# Editing a Minibinder Against a DUF2505 Protein

Our target was a DUF2505 domain-containing protein from Brevibacterium senegalense.

Here is its sequence, which may cover just one domain: MRTFTLTGRSALPPTRLRAGLTDPDMWRGQGGEVTRGDDGTLTVDIPLAADSVPQSLARYVPESAALRMRVDPAAEAAAGSPQQARLTVTVPGAPVAVSVDLAAEEDGDGARVTADAEVSSSVPLLGPMVESAVEPVVRAQLREKLDQLVDLG

And here is the 80-residue minibinder we started from: SLMERLAKYLRRLAEYLREHGQHEAQFELMLNITMEREDLAEDLLRDIAKDAPPEIREVISELIKIVREMKRRREAAAGQ

In silico complex, binder last:
């Protein structure tokens, strides 16, 4: 597997960020199609736009391609404690999984957000090469989404 | 085994592509192989070989043989 960490700061406090992350309407407003699971998790299907892949690869992306993201918030933490959630991202039919542990800590009137990402592939013998090829794309996408999150504040 | 040979030659080609700044070709090759798009993988391998040095052309020649065998085995299994 390959791991990396991204950080950002938001003007919103951790409890507001957690509320946003667990709000289906926030995800729908960003183009996601949201389904609530029986266990209270959210499943968000986000269309894979052609401009989110290199132009030379766009012809290989199925027209119906989408990211499937599962949002697993931890129990709401007490004031002063970090708010936490896990995101799991897959592309149906692809042998790659991305897991992101999000933590939001109080930082002044806002929050410091940390995203600890893990890219893994179960392809026998080829897993490390798949992870290496995919990780730069995943990092860029997560960077963009984290920047969007922190800019909401 | 076939998969072990695939990994060996792919690692060698991936290093070449990375050293020459061909990151999109590396991504595309891995995508086509892992999604069982053997014909597209072969086409890409042939394109890479056009400008490759002799030792990399040999690596690509072996990869094409392996990708064709992977396709043959997959199609045989699907015909049962």
């Amino acid at each position: 597997m390959r791991t990396f960490t991204l950080t950002g700061r938001s003007a919103l406090p951790p409890t507001r960020l957690r509320a946003g992350l667990t709000d289906p309407d926030m995800w729908r407003g960003q183009g996601g199609e949201v389904t609530r699971g029986d266990d209270g998790t959210l499943t968000v299907d986000i269309p894979l736009a052609a401009d989110s892949v290199p132009q030379s690869l766009a012809r290989y992306v199925p027209e119906s391609a989408a990211l499937r993201m599962r949002v697993d918030p931890a129990a709401e933490a007490a004031a002063g404690s970090p708010q936490q959630a896990r995101l799991t991202v897959t592309v149906p039919g692809a042998p790659v999984a991305v897991s992101v542990d999000l933590a939001a800590e109080e930082d002044g009137d806002g929050a410091r957000v940390t995203a600890d990402a893990e890219v893994s592939s179960s392809v026998p013998l080829l897993g490390p090469m798949v992870e290496s090829a995919v990780e730069p794309v995943v990092r860029a996408q997560l960077r963009e989404k984290l920047d969007q999150l922190v800019d909401l504040g | 085994s076939l998969m072990e040979r695939l990994a060996k030659y792919l690692r060698r080609l991936a290093e070449y592509l990375r050293e020459h700044g061909q990151h999109e070709a590396q991504f595309e090759l891995m995508l086509n192989i892992t999604m069982e798009r053997e014909d597209l993988a072969e086409d890409l391998l042939r394109d890479i070989a056009k400008d490759a040095p002799p030792e990399i052309r040999e690596v690509i020649s072996e990869l094409i043989k392996i990708v064709r065998e992977m396709k043959r085995r997959r199609e045989a299994a699907a015909g049962q």

Let's get our bearings on the target site. It took in a stretch of helix and loop from Leu48 to Glu63, a loop from Val91 to Pro95, and a mostly helical segment from Leu125 to Val137. Much of that surface was nonpolar, with a few charged residues such as Arg2, Arg59 and Glu63.

A script chose the edits, making each on the running best. Every structure and binding change I'll describe came from a computational model, and none was measured.

## Round 1: F27H

Predicted affinity for the target fell after F27H, in the binder's second helix. Neither the start nor this variant could be placed reliably on the target, so I have no contacts to explain the drop. We kept Phe27.

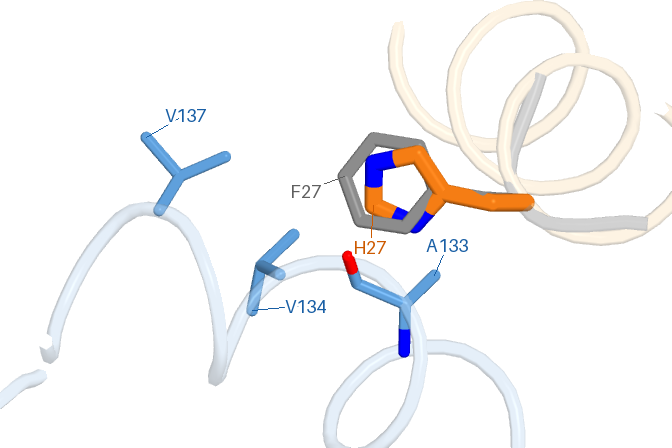
F27H near target Ala133, Val134 and Val137, with the old binder overlaid on the new pose, the old side chain gray, the new one orange and target residues blue. Throughout, dashed lines are the polar contacts of just the one model drawn; the discussion ignores those that don't recur across predictions.

## Round 2: F27I

What F27I did, basically, was reduce predicted binding, and again we kept Phe27. The pose remained uncertain. Histidine had offered a ring and isoleucine a nonpolar surface, so perhaps this position needed both at once.

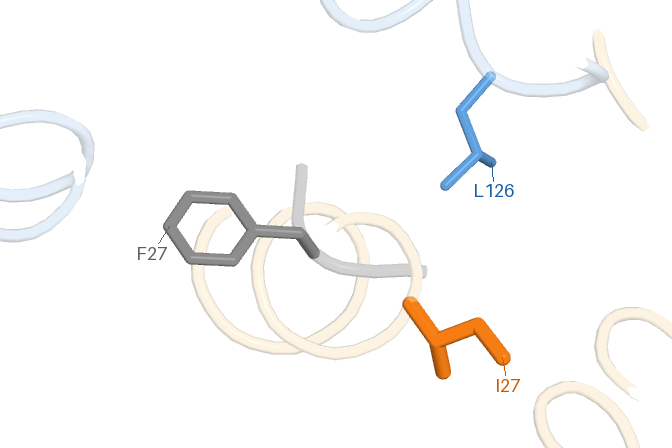
F27I with target Leu126, the old binder superimposed on the new pose.

## Round 3: E24A

My reading of the prediction is that E24A left binding about the same. It removed a negative charge from the binder's second helix, but there was still no trustworthy pose to interpret. The start remained the running best.

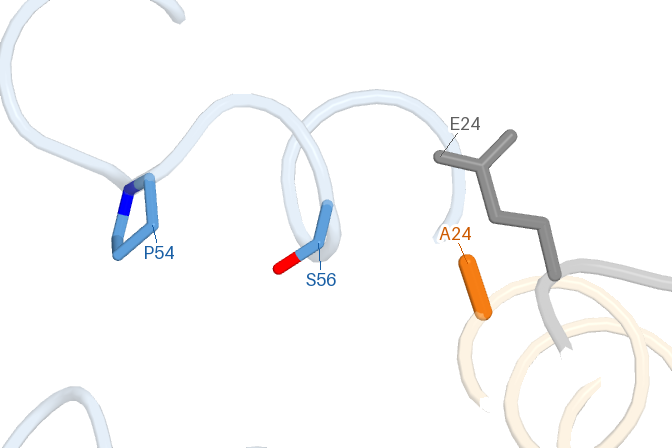
E24A with target Pro54 and Ser56.

## Round 4: A14Q

For the binder carrying A14Q, predicted association was strongly favored over the running best. Where the alanine version had no dependable placement, Gln14 in the first helix lay against target Met129 and hydrogen-bonded to its backbone. Glutamine has the reach and the amide that alanine lacks, which may have helped fix the binder's orientation. We carried this edit forward.

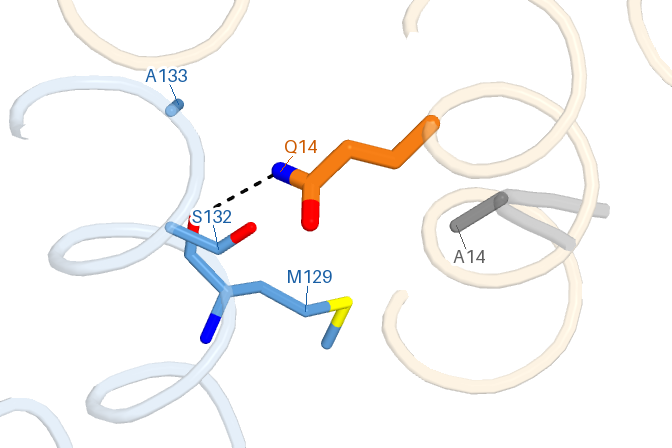
A14Q with target Met129, Ser132 and Ala133.

## Round 5: E28L

Computed affinity improved greatly after E28L. In the binder's second helix, Glu28 had rested against target Val53, whereas leucine nestled among Val53, Leu57 and Val61. Burying a charge among nonpolar groups is costly, so leucine probably suited this patch much better. Binder Arg37 also gained a salt bridge to target Glu63. This became the running best.

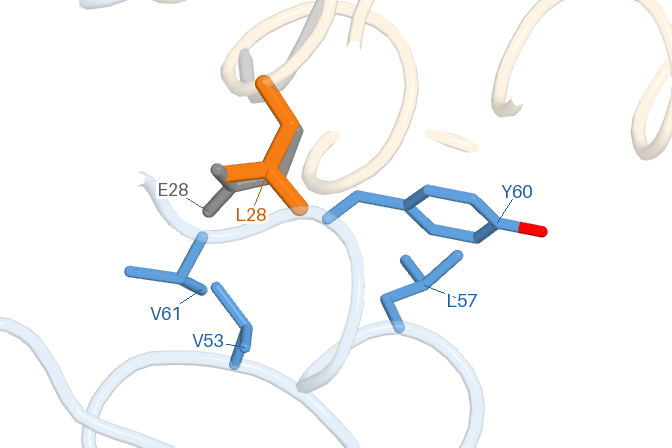
E28L with target Val53, Leu57, Tyr60 and Val61.

## Round 6: R11F

What R11F did was leave modelled binding roughly where it was. From the binder's first helix, both arginine and phenylalanine only grazed target Met129, so the ring presumably had little surface to bury. Arg11 stayed.

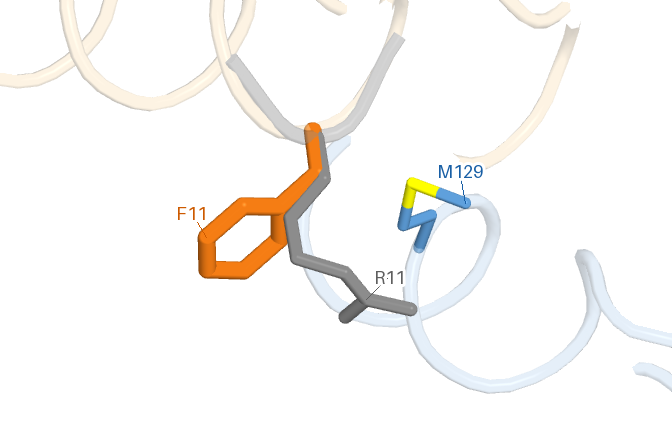
R11F with target Met129.

## Round 7: N32T

Going by the model, I'd say N32T left binding unchanged. Binder Asn32, in the second helix, had hydrogen-bonded to the backbone of target Tyr60 and touched Pro62. Threonine kept only the Pro62 contact, while binder Met35 also reached that proline, possibly offsetting the loss. We retained Asn32.

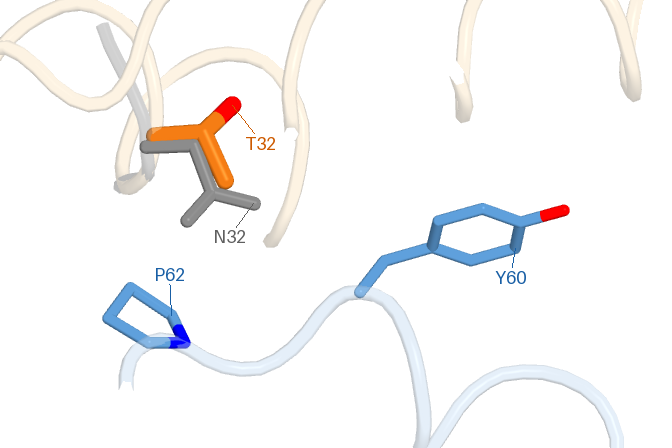
N32T with target Tyr60 and Pro62.

## Round 8: M30L

With M30L, computed association was disfavored relative to the running best. Both side chains met target Met129, Val130 and Ala133 from the binder's second helix, so the contacts alone don't explain it. Perhaps flexible, unbranched methionine fitted that surface more comfortably. Met30 stayed.

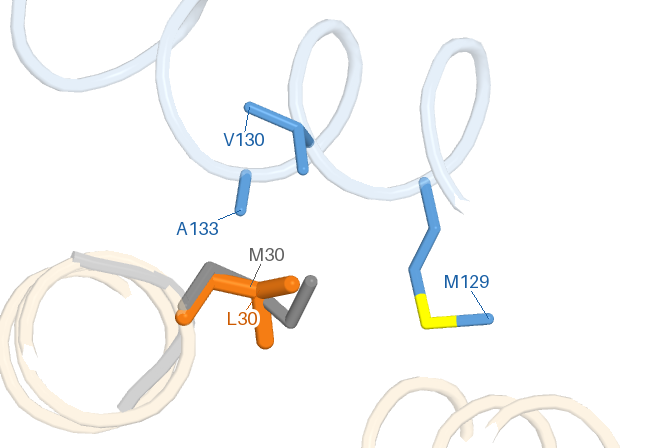
M30L with target Met129, Val130 and Ala133.

## Round 9: L31M

Expected affinity after L31M was essentially unchanged. At this second-helix position, the binder's leucine had leaned on target Pro62, and methionine reached Val96 instead. That looked like an even trade of nonpolar partners, and we kept Leu31.

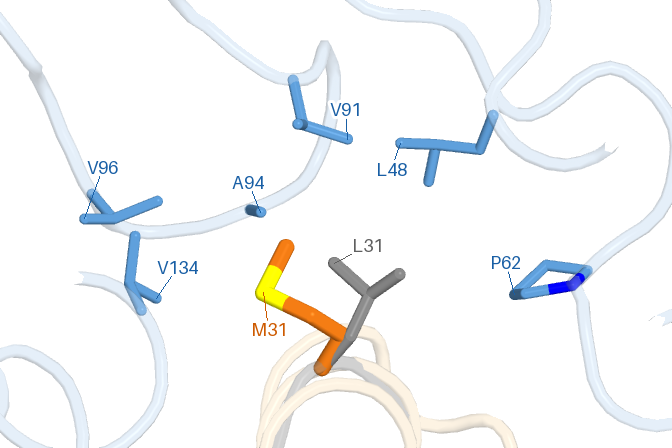
L31M with target Leu48, Pro62, Val91, Ala94, Val96 and Val134.

## Round 10: Q26N

What Q26N did, basically, was boost predicted binding. It shortened an amide side chain in the binder's second helix by one carbon, and both versions sat against target Ala133. Meanwhile, binder Arg37 lost its salt bridge to target Glu63. The shorter residue may have fitted more easily, though the contacts give no clear reason for the gain. Q26N joined the running best.

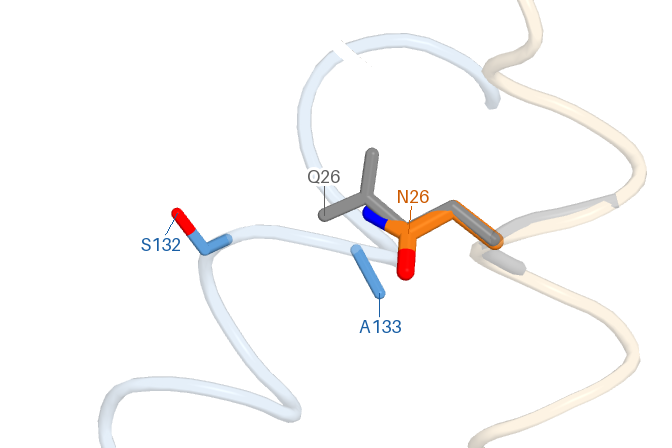
Q26N with target Ser132 and Ala133.

## Round 11: D43F

My guess from the computation is that D43F made little difference to binding. In the binder's third helix, aspartate and phenylalanine each lay against target Tyr60. Aromatic rings can pair well, but this pairing apparently added nothing, and Asp43 stayed.

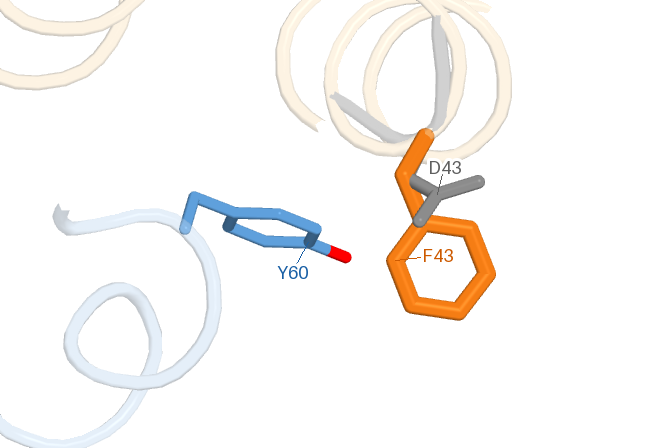
D43F with target Tyr60.

## Round 12: D43M

For the binder carrying D43M, modelled association was on par with the running best. Methionine touched target Tyr60 just as aspartate had. With charged, aromatic and flexible nonpolar residues faring alike, this position seemed tolerant. We again kept Asp43.

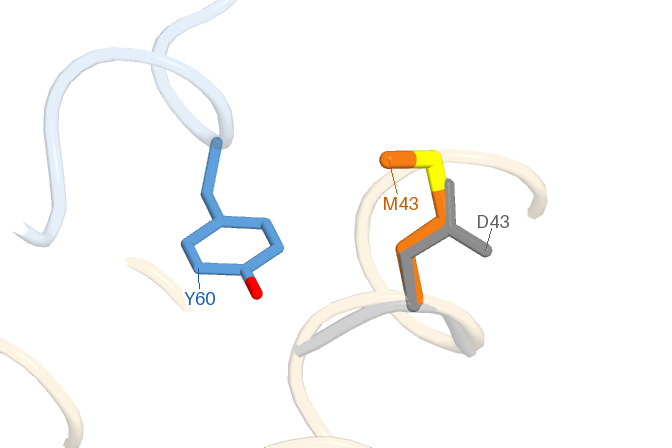
D43M with target Tyr60.

## Round 13: R37K

Predicted affinity held steady after R37K. In the loop following the binder's second helix, lysine preserved arginine's positive charge and its contact with target Pro62. Binder Leu31 lost touch with target Val91, at no evident net cost. Arg37 remained.

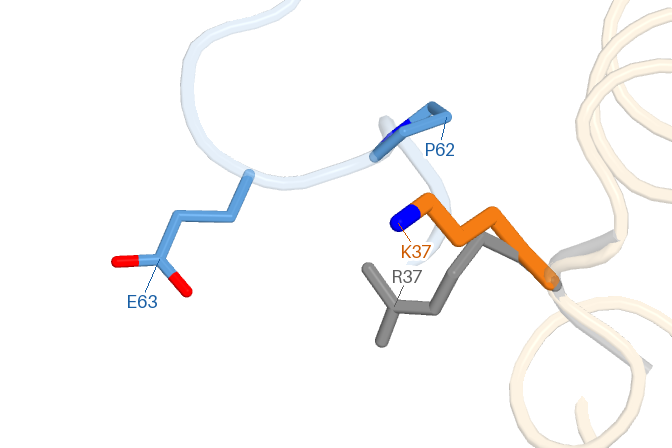
R37K with target Pro62 and Glu63.

## Round 14: A25H

What A25H did was leave computed binding much as before. Alanine in the binder's second helix had only brushed target Leu57, and histidine made fuller contact. However, binder Leu31 parted from target Val91, and binder Asp47 lost its hydrogen bond to target Tyr60. These changes may have cancelled out, and we kept Ala25.

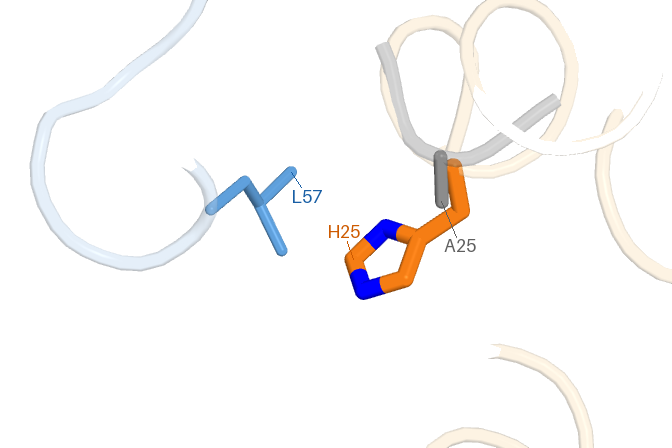
A25H with target Leu57.

## Round 15: R37Y

I read the prediction for R37Y as no real change in binding. Tyrosine rested on target Pro62 as arginine had, while binder Leu31 again lost target Val91. This suggested that the binder's loop did not need a positive charge here. The running best stood.

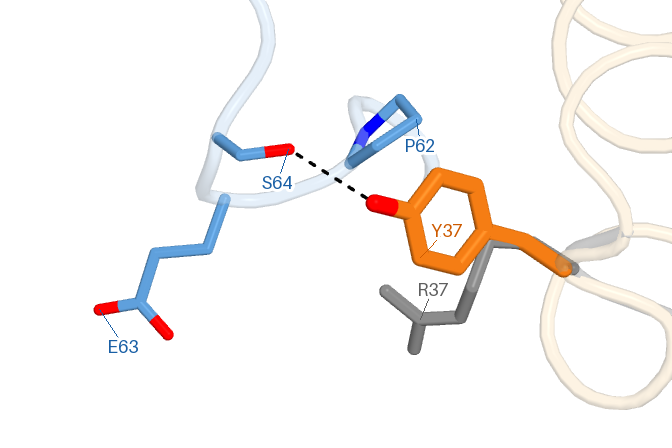
R37Y with target Pro62, Glu63 and Ser64.

## Round 16: N26A

With N26A, expected association was level with the running best. Alanine only skimmed target Ala133, which asparagine had met more fully. Binder Met35 gained contact with target Pro62, while binder Asp47 lost its hydrogen bond to target Tyr60. Since alanine matched asparagine, which had beaten glutamine, compactness may have mattered more than the amide. Asn26 stayed.

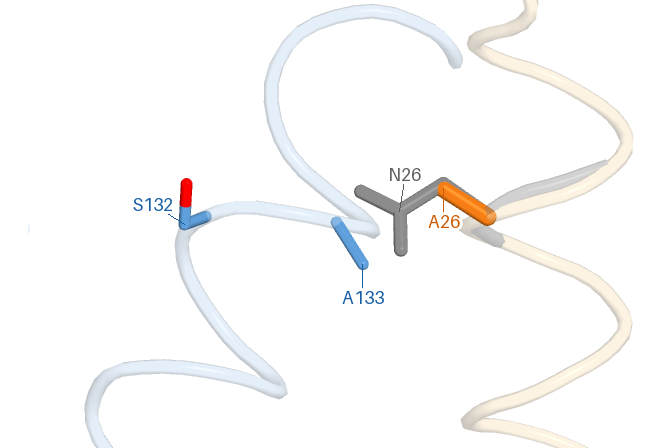
N26A with target Ser132 and Ala133.

## What this target wants from a binder

The overall best was A14Q/Q26N/E28L, with a confidently modelled interface and far better predicted binding than the start.

Here is its sequence: SLMERLAKYLRRLQEYLREHGQHEANFLLMLNITMEREDLAEDLLRDIAKDAPPEIREVISELIKIVREMKRRREAAAGQ

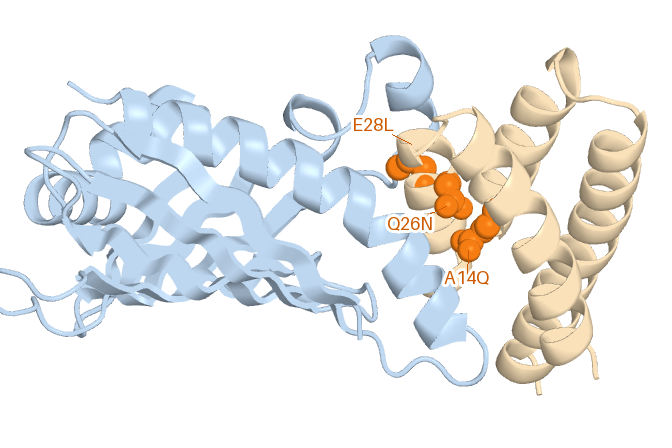
The whole final complex, with the target pale blue, the binder pale orange and the A14Q/Q26N/E28L side chains as orange spheres.

So what should you take away? The predictions most clearly favored glutamine at binder position 14, reaching the backbone of target Met129, and leucine at 28, against target Val53, Leu57 and Val61. They also preferred a compact residue at 26, beside target Ala133.

Among the residues tried, they favored keeping binder Phe27, which ended up against target Leu48, Val134 and Val137, and binder Met30, along target Met129, Val130 and Ala133. Around target Tyr60, the binder's third helix supplied nonpolar Leu40 and Leu44, plus Asp47, which also formed a salt bridge with target Arg59. Those three were never edited, so their importance remained untested.

The predictions argued against histidine or isoleucine at binder position 27, leucine at 30, and a return to Ala14, Gln26 or Glu28. They were indifferent to the edits at 11, 25, 31, 32, 37 and 43, and at 24, which was tried only before a reliable pose emerged. Overall, they favored a well-fitted, largely nonpolar face on the second helix, supported by a hydrogen bond from the first helix to the target's backbone.